The target was a DUF2690 domain-containing protein from Pseudonocardiaceae.

Target sequence: MRTTGKIAALLGTTAALLALTTGAAAAGPEHHNTDPLGTGCASGASTIRSGSVGGIGYEIRYSAACGTNWVRVPALSGTVYMLIRSDWGGSAVGGYQTGSGGSHWTPQVYAPGSTCVTFWVQRIGSGDPATGNVRLC

Starting minibinder sequence: QLTKEELEKSFVEKFDVLEELWKFKKKTKDPKKAARVSELILEVIKNPRFDAEQIRAELAALKAQ

Co-folded model of the target and the binder:
């Protein structure tokens, strides 16, 4: 995070130190279907739901700064399908991730305020266990 | 050769079809039907060009047995 220090805008002394926050702009739909890390939205994000499927832990992340949510698997093992959609505009993102260890995540979806999302997480192999569609408001 | 718009529409439809399949899988007591529904779920997940009408027709046939 390269957030803001005390930035002197031209308007005030502290604002001049603001300098440049990189990454995330204010909340808005332009963040939809983008990378939460590359945009800076992941900085300061929180986990608003967690669980597991087929022994794989997953998280639903929330960026108040960007107004977005995404699915994250902190420690990927094998192949996992992660899918999330937002009631904002009905748009959805996701796909397969395959690997051994390491954190993996979907692109983020725009879900401002109390806008609900629906997610699906599924591990491939041994019965292909899945969460089903899970709605989160 | 799907356009970006068609892929996004297909992706949104996946949630509806997956819910229908999952609901039946959770309710059926027949292990052969459950296994077939699992194959249909994977087809919907893995194939960006999945045929929702065909998947729903297969589900209806399983329900009728």
């Amino acid at each position: 995070m390269r957030t803001t220090g005390k930035i002197a805008a031209l308007l005030g002394t502290t604002a001049a130190l603001l300098a440049l926050t990189t990454g995330a702009a204010a909340a808005g739909p332009e963040h939809h279907n983008t990378d939460p890390l590359g945009t800076g939205c992941a900085s300061g994000a929180s986990t608003i739901r967690s669980g597991s499927v087929g022994g794989i832990g997953y998280e639903i992340r929330y960026s108040a700064a960007c107004g977005t949510n995404w699915v994250r698997v902190p420690a990927l093992s094998g192949t996992v399908y992660m899918l999330i959609r937002s009631d904002w505009g009905g748009s959805a993102v996701g796909g397969y991730q395959t690997g051994s260890g390491g954190s993996h995540w979907t692109p983020q979806v725009y879900a401002p305020g109390s806008t609900c999302v629906t997610f699906w997480v599924q591990r491939i192999g041994s019965g292909d266990p899945a969460t089903g569609n899970v709605r989160l408001c | 050769q799907l356009t970006k718009e068609e892929l996004e529409k297909s992706f949104v439809e996946k949630f509806d079809v997956l819910e229908e399949l999952w609901k039946f899988k959770k309710k059926t007591k027949d292990p052969k039907k459950a296994a077939r529904v699992s194959e249909l779920i994977l087809e919907v997940i893995k194939n960006p060009r999945f045929d929702a009408e065909q998947i729903r027709a297969e589900l209806a046939a399983l329900k009728a047995q």

All structures and binding outcomes here came from computational predictions of the complex, and none was measured.

In step 1, V12T, F15T and W22V together left the design a weaker predicted binder than the starting baseline. On the binder's first helix, F15 had sat among target L83, I84, R85, A92, T118, F119 and N133, with a backbone hydrogen bond to N133. Binder W22 had rested against target W120, A130 and G132, while V12 only grazed target R85. The variant could not be placed reliably. Losing two aromatic rings was the likely cause, though no mutation was isolated.

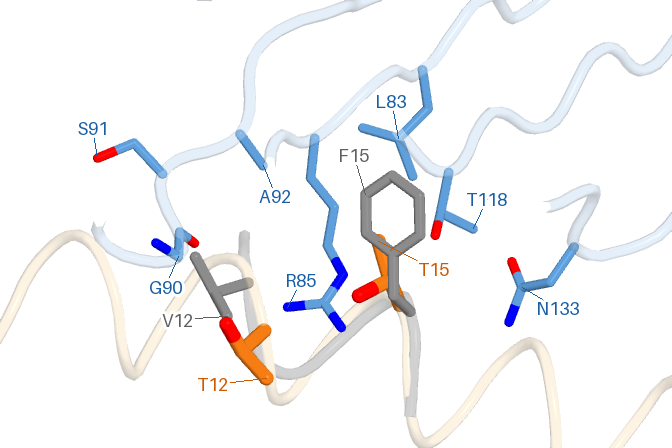
F15T and V12T are overlaid on the baseline pose near target L83, R85 and A92, with old side chains gray, new ones orange and target residues blue. Throughout, dashed lines are the polar contacts of just the one model drawn; only those that persist from model to model count as bonds in the text.

In step 2, the binder bearing F11M and I45E was predicted to hold the target worse than the baseline. F11 had lain against target L83 and A92, and I45, on the binder's second helix, against target Y81 and Y96. No dependable pose emerged. Either removing the ring or putting a charge against the tyrosines could have been responsible.

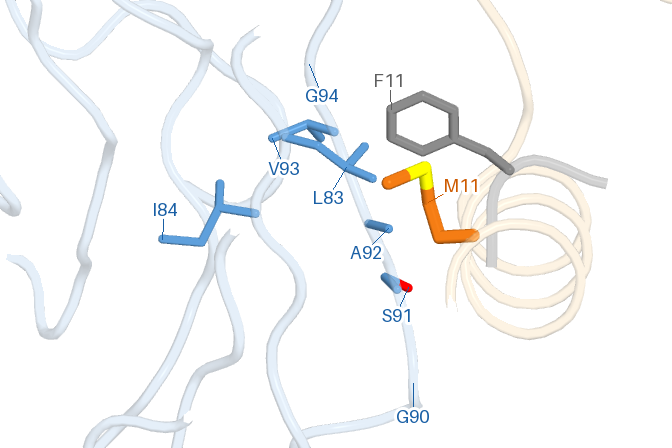
F11M is overlaid on the baseline pose beside target L83, A92 and G94.

Step 3 combined F15I and I41L, which made modelled binding worse. Binder I41 had only brushed target W120 and Q122, so suspicion fell mainly on the closely surrounded F15, whose flat ring a branched isoleucine would imitate poorly. With two mutations and an uncertain pose, that remained an inference.

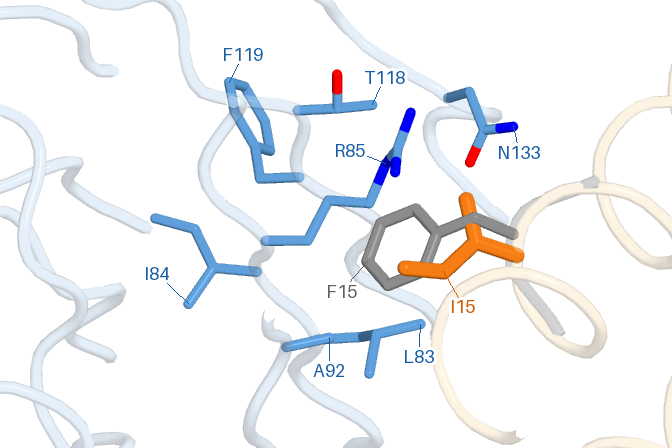
F15I is shown on the baseline pose among target L83, R85, T118 and F119.

In step 4, F15L with K25A reduced predicted affinity. Binder K25 had made only glancing contact with target G127, and the variant had no well-defined placement. Leucine kept position 15 hydrophobic, as isoleucine had, suggesting that the site needed the size or shape of the ring as well.

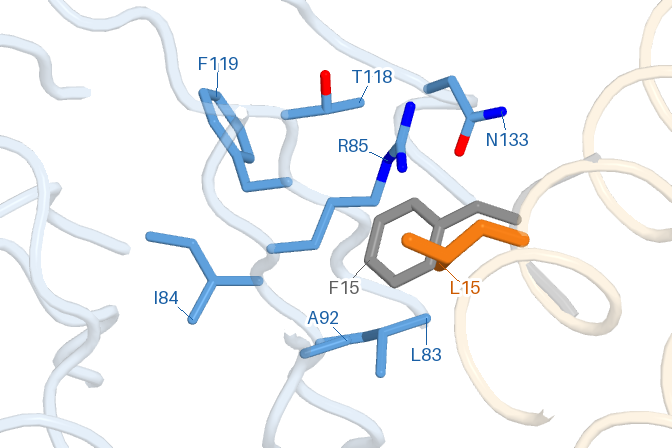
F15L is shown on the baseline pose among target L83, A92, F119 and N133.

For L42M, in step 5, expected binding was on par with the baseline's. The leucine had touched target D128, whereas methionine reached target Y96 and I124. These more hydrophobic neighbours brought no clear advantage, and L42 was kept.

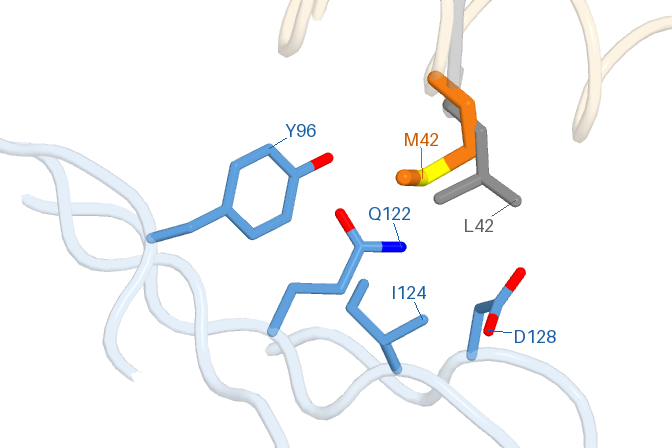
L42M appears with target Y96, Q122, I124 and D128.

The computed consequence of L18W, in step 6, was weakened binding. Binder L18 had leaned on target W120, and the variant gave no trustworthy pose. Tryptophan may have been too bulky for a position flanked on the helix by binder F15 and W22. The starting design remained the baseline.

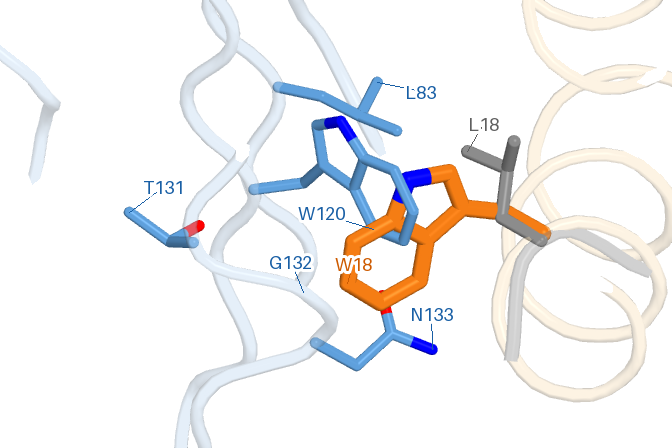
L18W is overlaid on the baseline pose near target L83, W120 and N133.

In step 7, V12N, D16E and N47D left the design a stronger predicted binder, and all three were carried forward. Binder D16 had lacked a lasting contact, but E16, one methylene longer, formed a salt bridge with target R85. Binder N12 lightly touched target G90, S91 and A92 as well as R85, while loop position 47 had no consistent partner before or after. The salt bridge was the most plausible contributor, although this step did not isolate it.

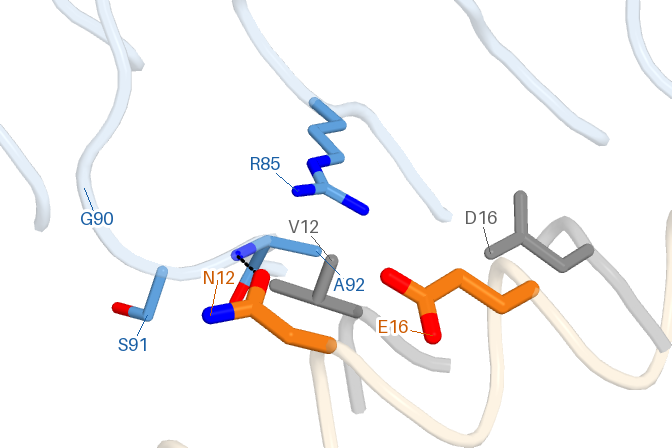
V12N and D16E appear with target R85, G90, S91 and A92.

In step 8, the binder bearing E19L was predicted to hold the target far worse than the new baseline. Binder E19 had rested against target N133, and with leucine the complex could not be modelled reliably. That polar loop residue probably suited a partner capable of hydrogen bonding, but the contact alone did not explain so large a loss.

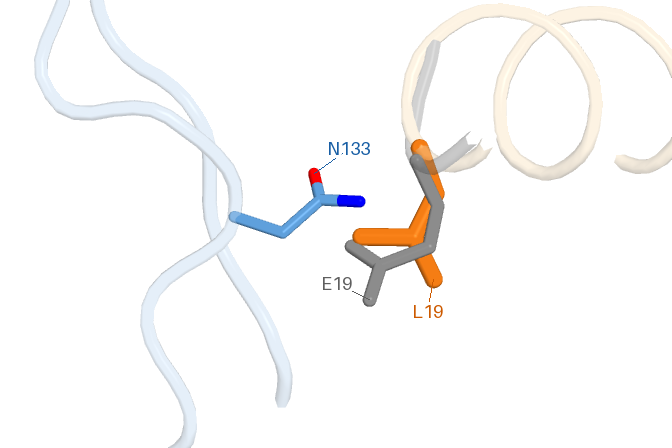
E19L is overlaid on the baseline pose next to target N133.

Step 9 introduced K14W, which made modelled binding far worse. Binder K14 had only skimmed target Y81, so there was little contact to lose. The variant's placement was uncertain, and crowding by the rigid indole was one possible reason.

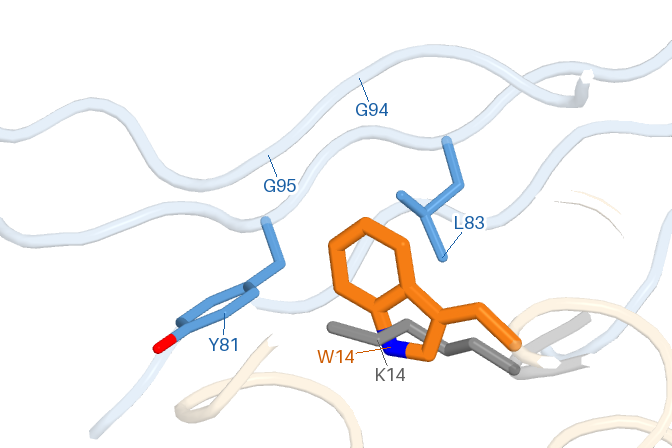
K14W appears with target Y81, L83, G94 and G95.

In step 10, F11Y with K14A enhanced predicted affinity, and both joined the baseline. Y11 kept the ring's contacts with target L83, A92, V93 and G94 and added a hydrogen bond to the G94 backbone, presumably through its hydroxyl. Binder A14 grazed target Y81 and L83. The gain could have come from the new bond, the smaller side chain at 14, or both.

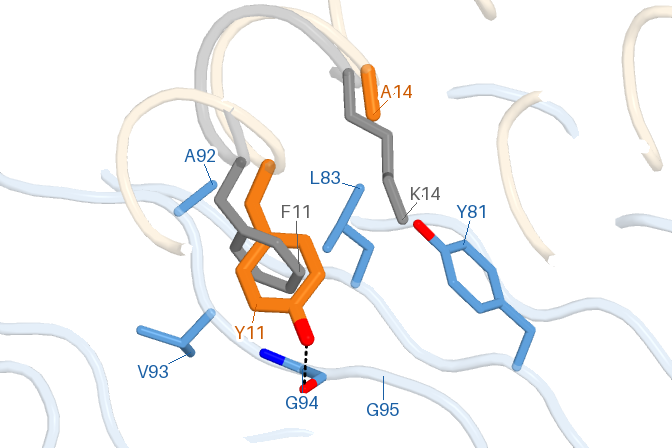
F11Y and K14A appear with target Y81, L83, A92 and G94.

For E16S, in step 11, expected binding was weaker than the baseline's. The salt bridge to target R85 disappeared, and the short, neutral serine found no regular partner. This single mutation supported the idea that E16 had contributed in step 7, and the glutamate stayed.

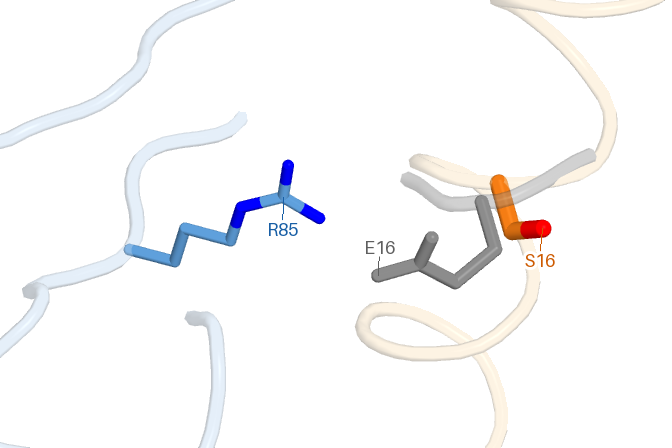
E16S appears beside target R85.

The computed consequence of Y11K, L18I and W22T, in step 12, was greatly weakened binding. The mutations removed the tyrosine bonded to target G94, reshaped the side chain against target W120, and took away the indole covering target W120 and A130 to G132. No reliable pose remained, and the damage could not be divided among them.

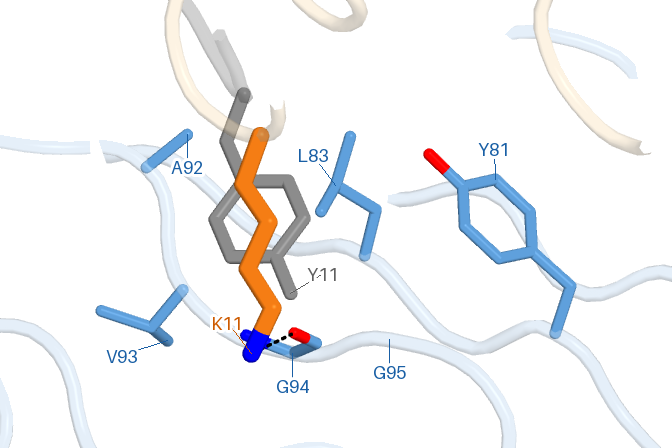
Y11K appears with target L83, A92, V93 and G94.

In step 13, L42K left the design a weaker predicted binder. Lysine kept the contact with target D128 and formed a salt bridge to it, while binder I45 gained contact with target I124. These contacts did not explain the loss. An exposed ion pair may simply have been worth less than a hydrophobic leucine or methionine.

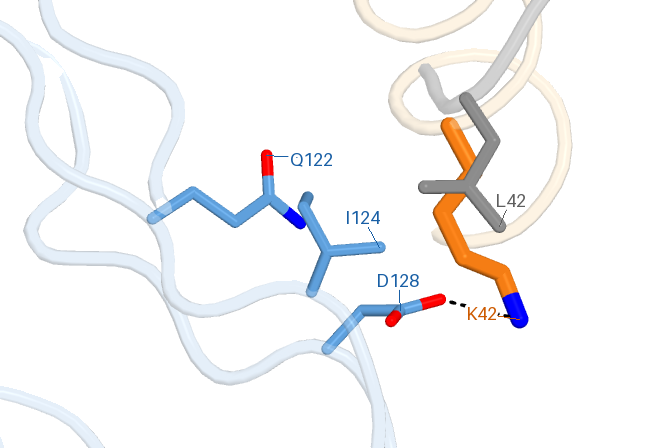
L42K appears with target Q122, I124 and D128.

In step 14, the binder bearing F15K was predicted to hold the target far worse than the baseline. With no accompanying mutation, this tied the loss directly to position 15. The pose was unresolved, but lysine in the ring's place would have brought a positive charge against hydrophobic target L83 and A92 and close to R85.

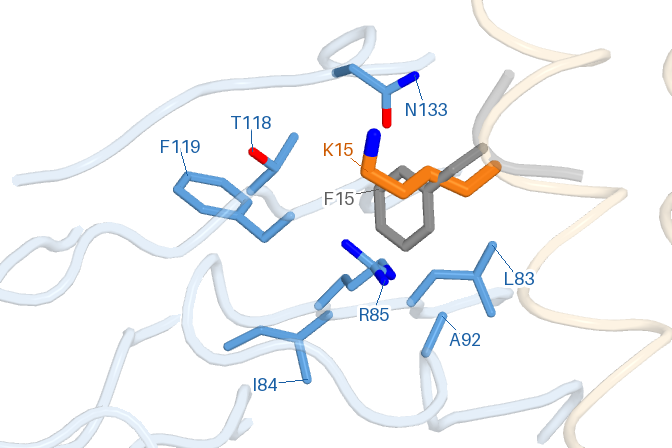
F15K appears among target L83, R85, A92 and F119.

Step 15 introduced I41M, which made modelled binding better and entered the baseline. Both side chains touched target W120, and the differences lay elsewhere. Binder L18 gained contact with target Y81, binder E19 settled against target N133 and hydrogen-bonded to its backbone, and binder L42 left target D128. The flexible, unbranched methionine may have let the helices seat more favorably.

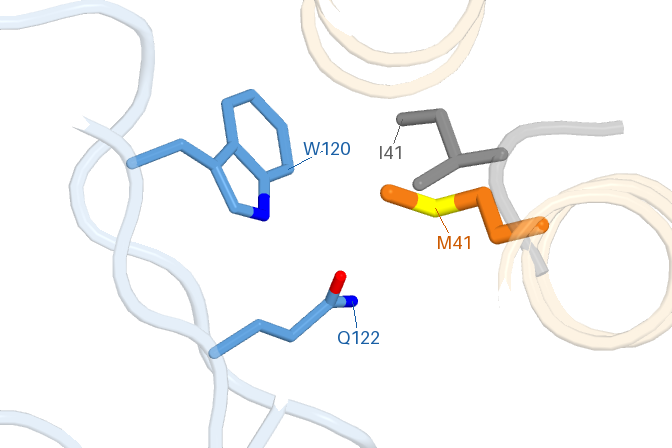
I41M appears beside target W120 and Q122.

In step 16, M41V with I45L sharply reduced predicted affinity. V41 still reached target W120, but L45 touched target Y81 and L83, where I45 had spanned Y81, Y96 and I124. The binder also lost the L18 contact with target Y81, the Y11 contact with target G95 and the E19 bond to the target N133 backbone. New contacts from binder N12 and K46 to target S91 and Y81, respectively, did not compensate. Modest changes on the second helix thus seemed to shift the first as well.

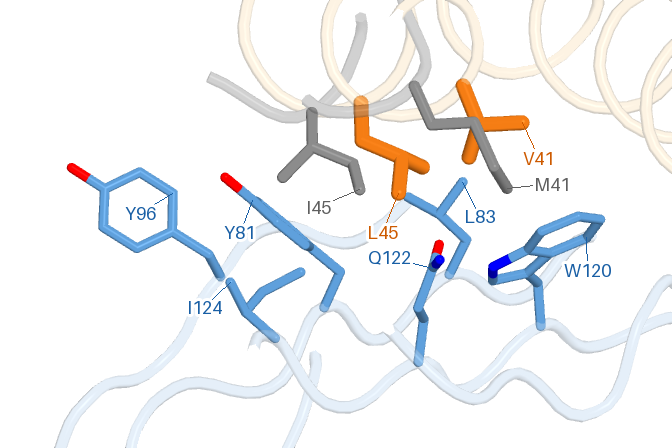
I45L and M41V appear with target Y81, Y96, W120 and I124.

For E8K, N12Q and F15V, in step 17, expected binding was far weaker than the baseline's. Binder E8 had hydrogen-bonded to target N33 and S91, and binder N12 to the backbone of target G90. The variant could not be positioned with confidence. Losing F15 fitted the earlier results, but the charge reversal at 8 and the longer amide at 12 could also have mattered.

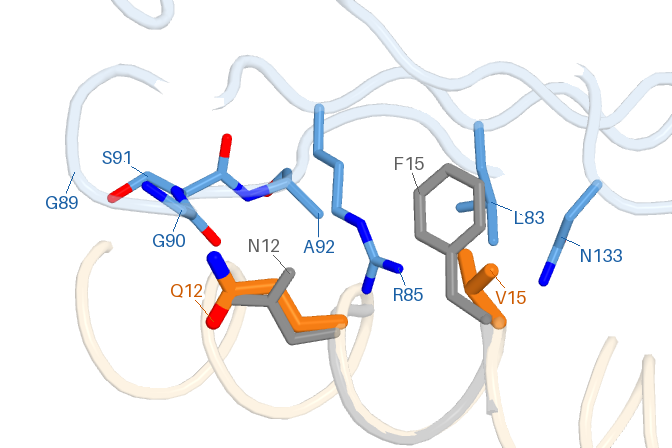
F15V and N12Q are overlaid on the baseline pose near target L83, R85, G90 and S91.

The computed consequence of Y11V and K25N, in step 18, was greatly weakened binding. V11 touched only target A92, giving up the tyrosine's wider coverage and its bond to target G94. N25 lacked the hydrogen bond that K25 had by then formed with the backbone of target G127. Binder E16 and M41 also lost target R85 and W120, and binder E19 exchanged its bond to the target N133 backbone for another to that residue. The two shorter side chains apparently disturbed much of the interface.

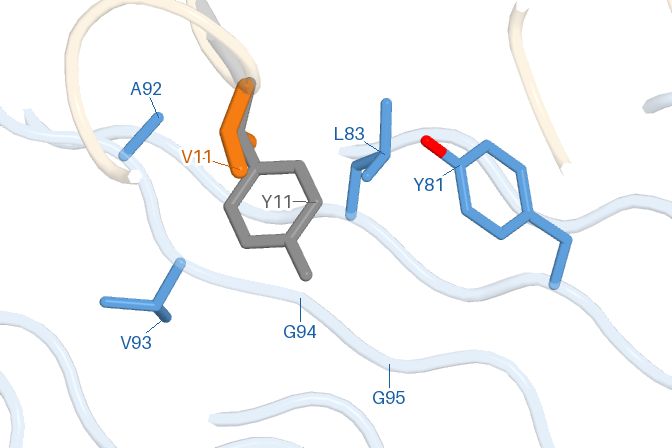
Y11V appears with target L83, A92, G94 and G95.

The best design was the baseline from step 15, carrying F11Y, V12N, K14A, D16E, I41M and N47D. It was predicted to bind far better than the start, with a confidently modelled interface.

Final sequence: QLTKEELEKSYNEAFEVLEELWKFKKKTKDPKKAARVSELMLEVIKDPRFDAEQIRAELAALKAQ

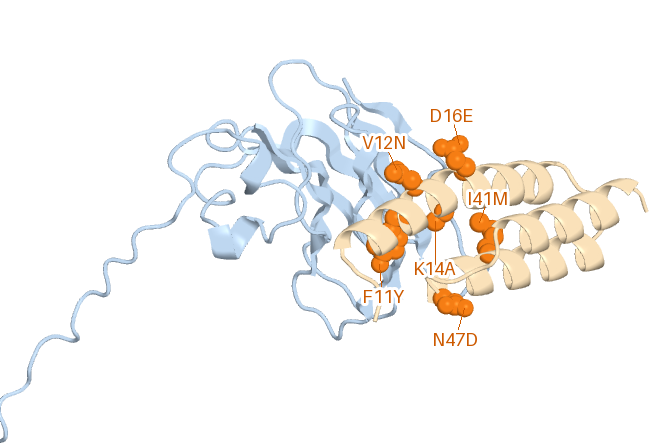
The final complex is shown with the target pale blue, the binder pale orange and the side chains that differ from the start as orange spheres.

The predictions favored an aromatic and hydrophobic stripe along the binder's first helix, laid across the target's strands. It called for phenylalanine at 15 among target L83, A92 and F119, tyrosine at 11 reaching the target G94 backbone, and leucine at 18 and tryptophan at 22 against target W120. Positions 11 and 22 were only ever changed alongside others, so their evidence was less direct. On the second helix, the models preferred methionine at 41 against target W120, isoleucine at 45 against target Y81, Y96 and I124, and leucine or methionine at 42.

Around that core, the predictions favored glutamates at 16 and 19, facing target R85 and N133. Binder K4, E8, N12 and K25 supplied further hydrogen bonds whose separate value was untested. The models argued against replacing F15, placing tryptophan at 14 or 18, putting leucine at 19, shortening E16, or trading the hydrophobic side chain at 42 for lysine, even with a salt bridge on offer.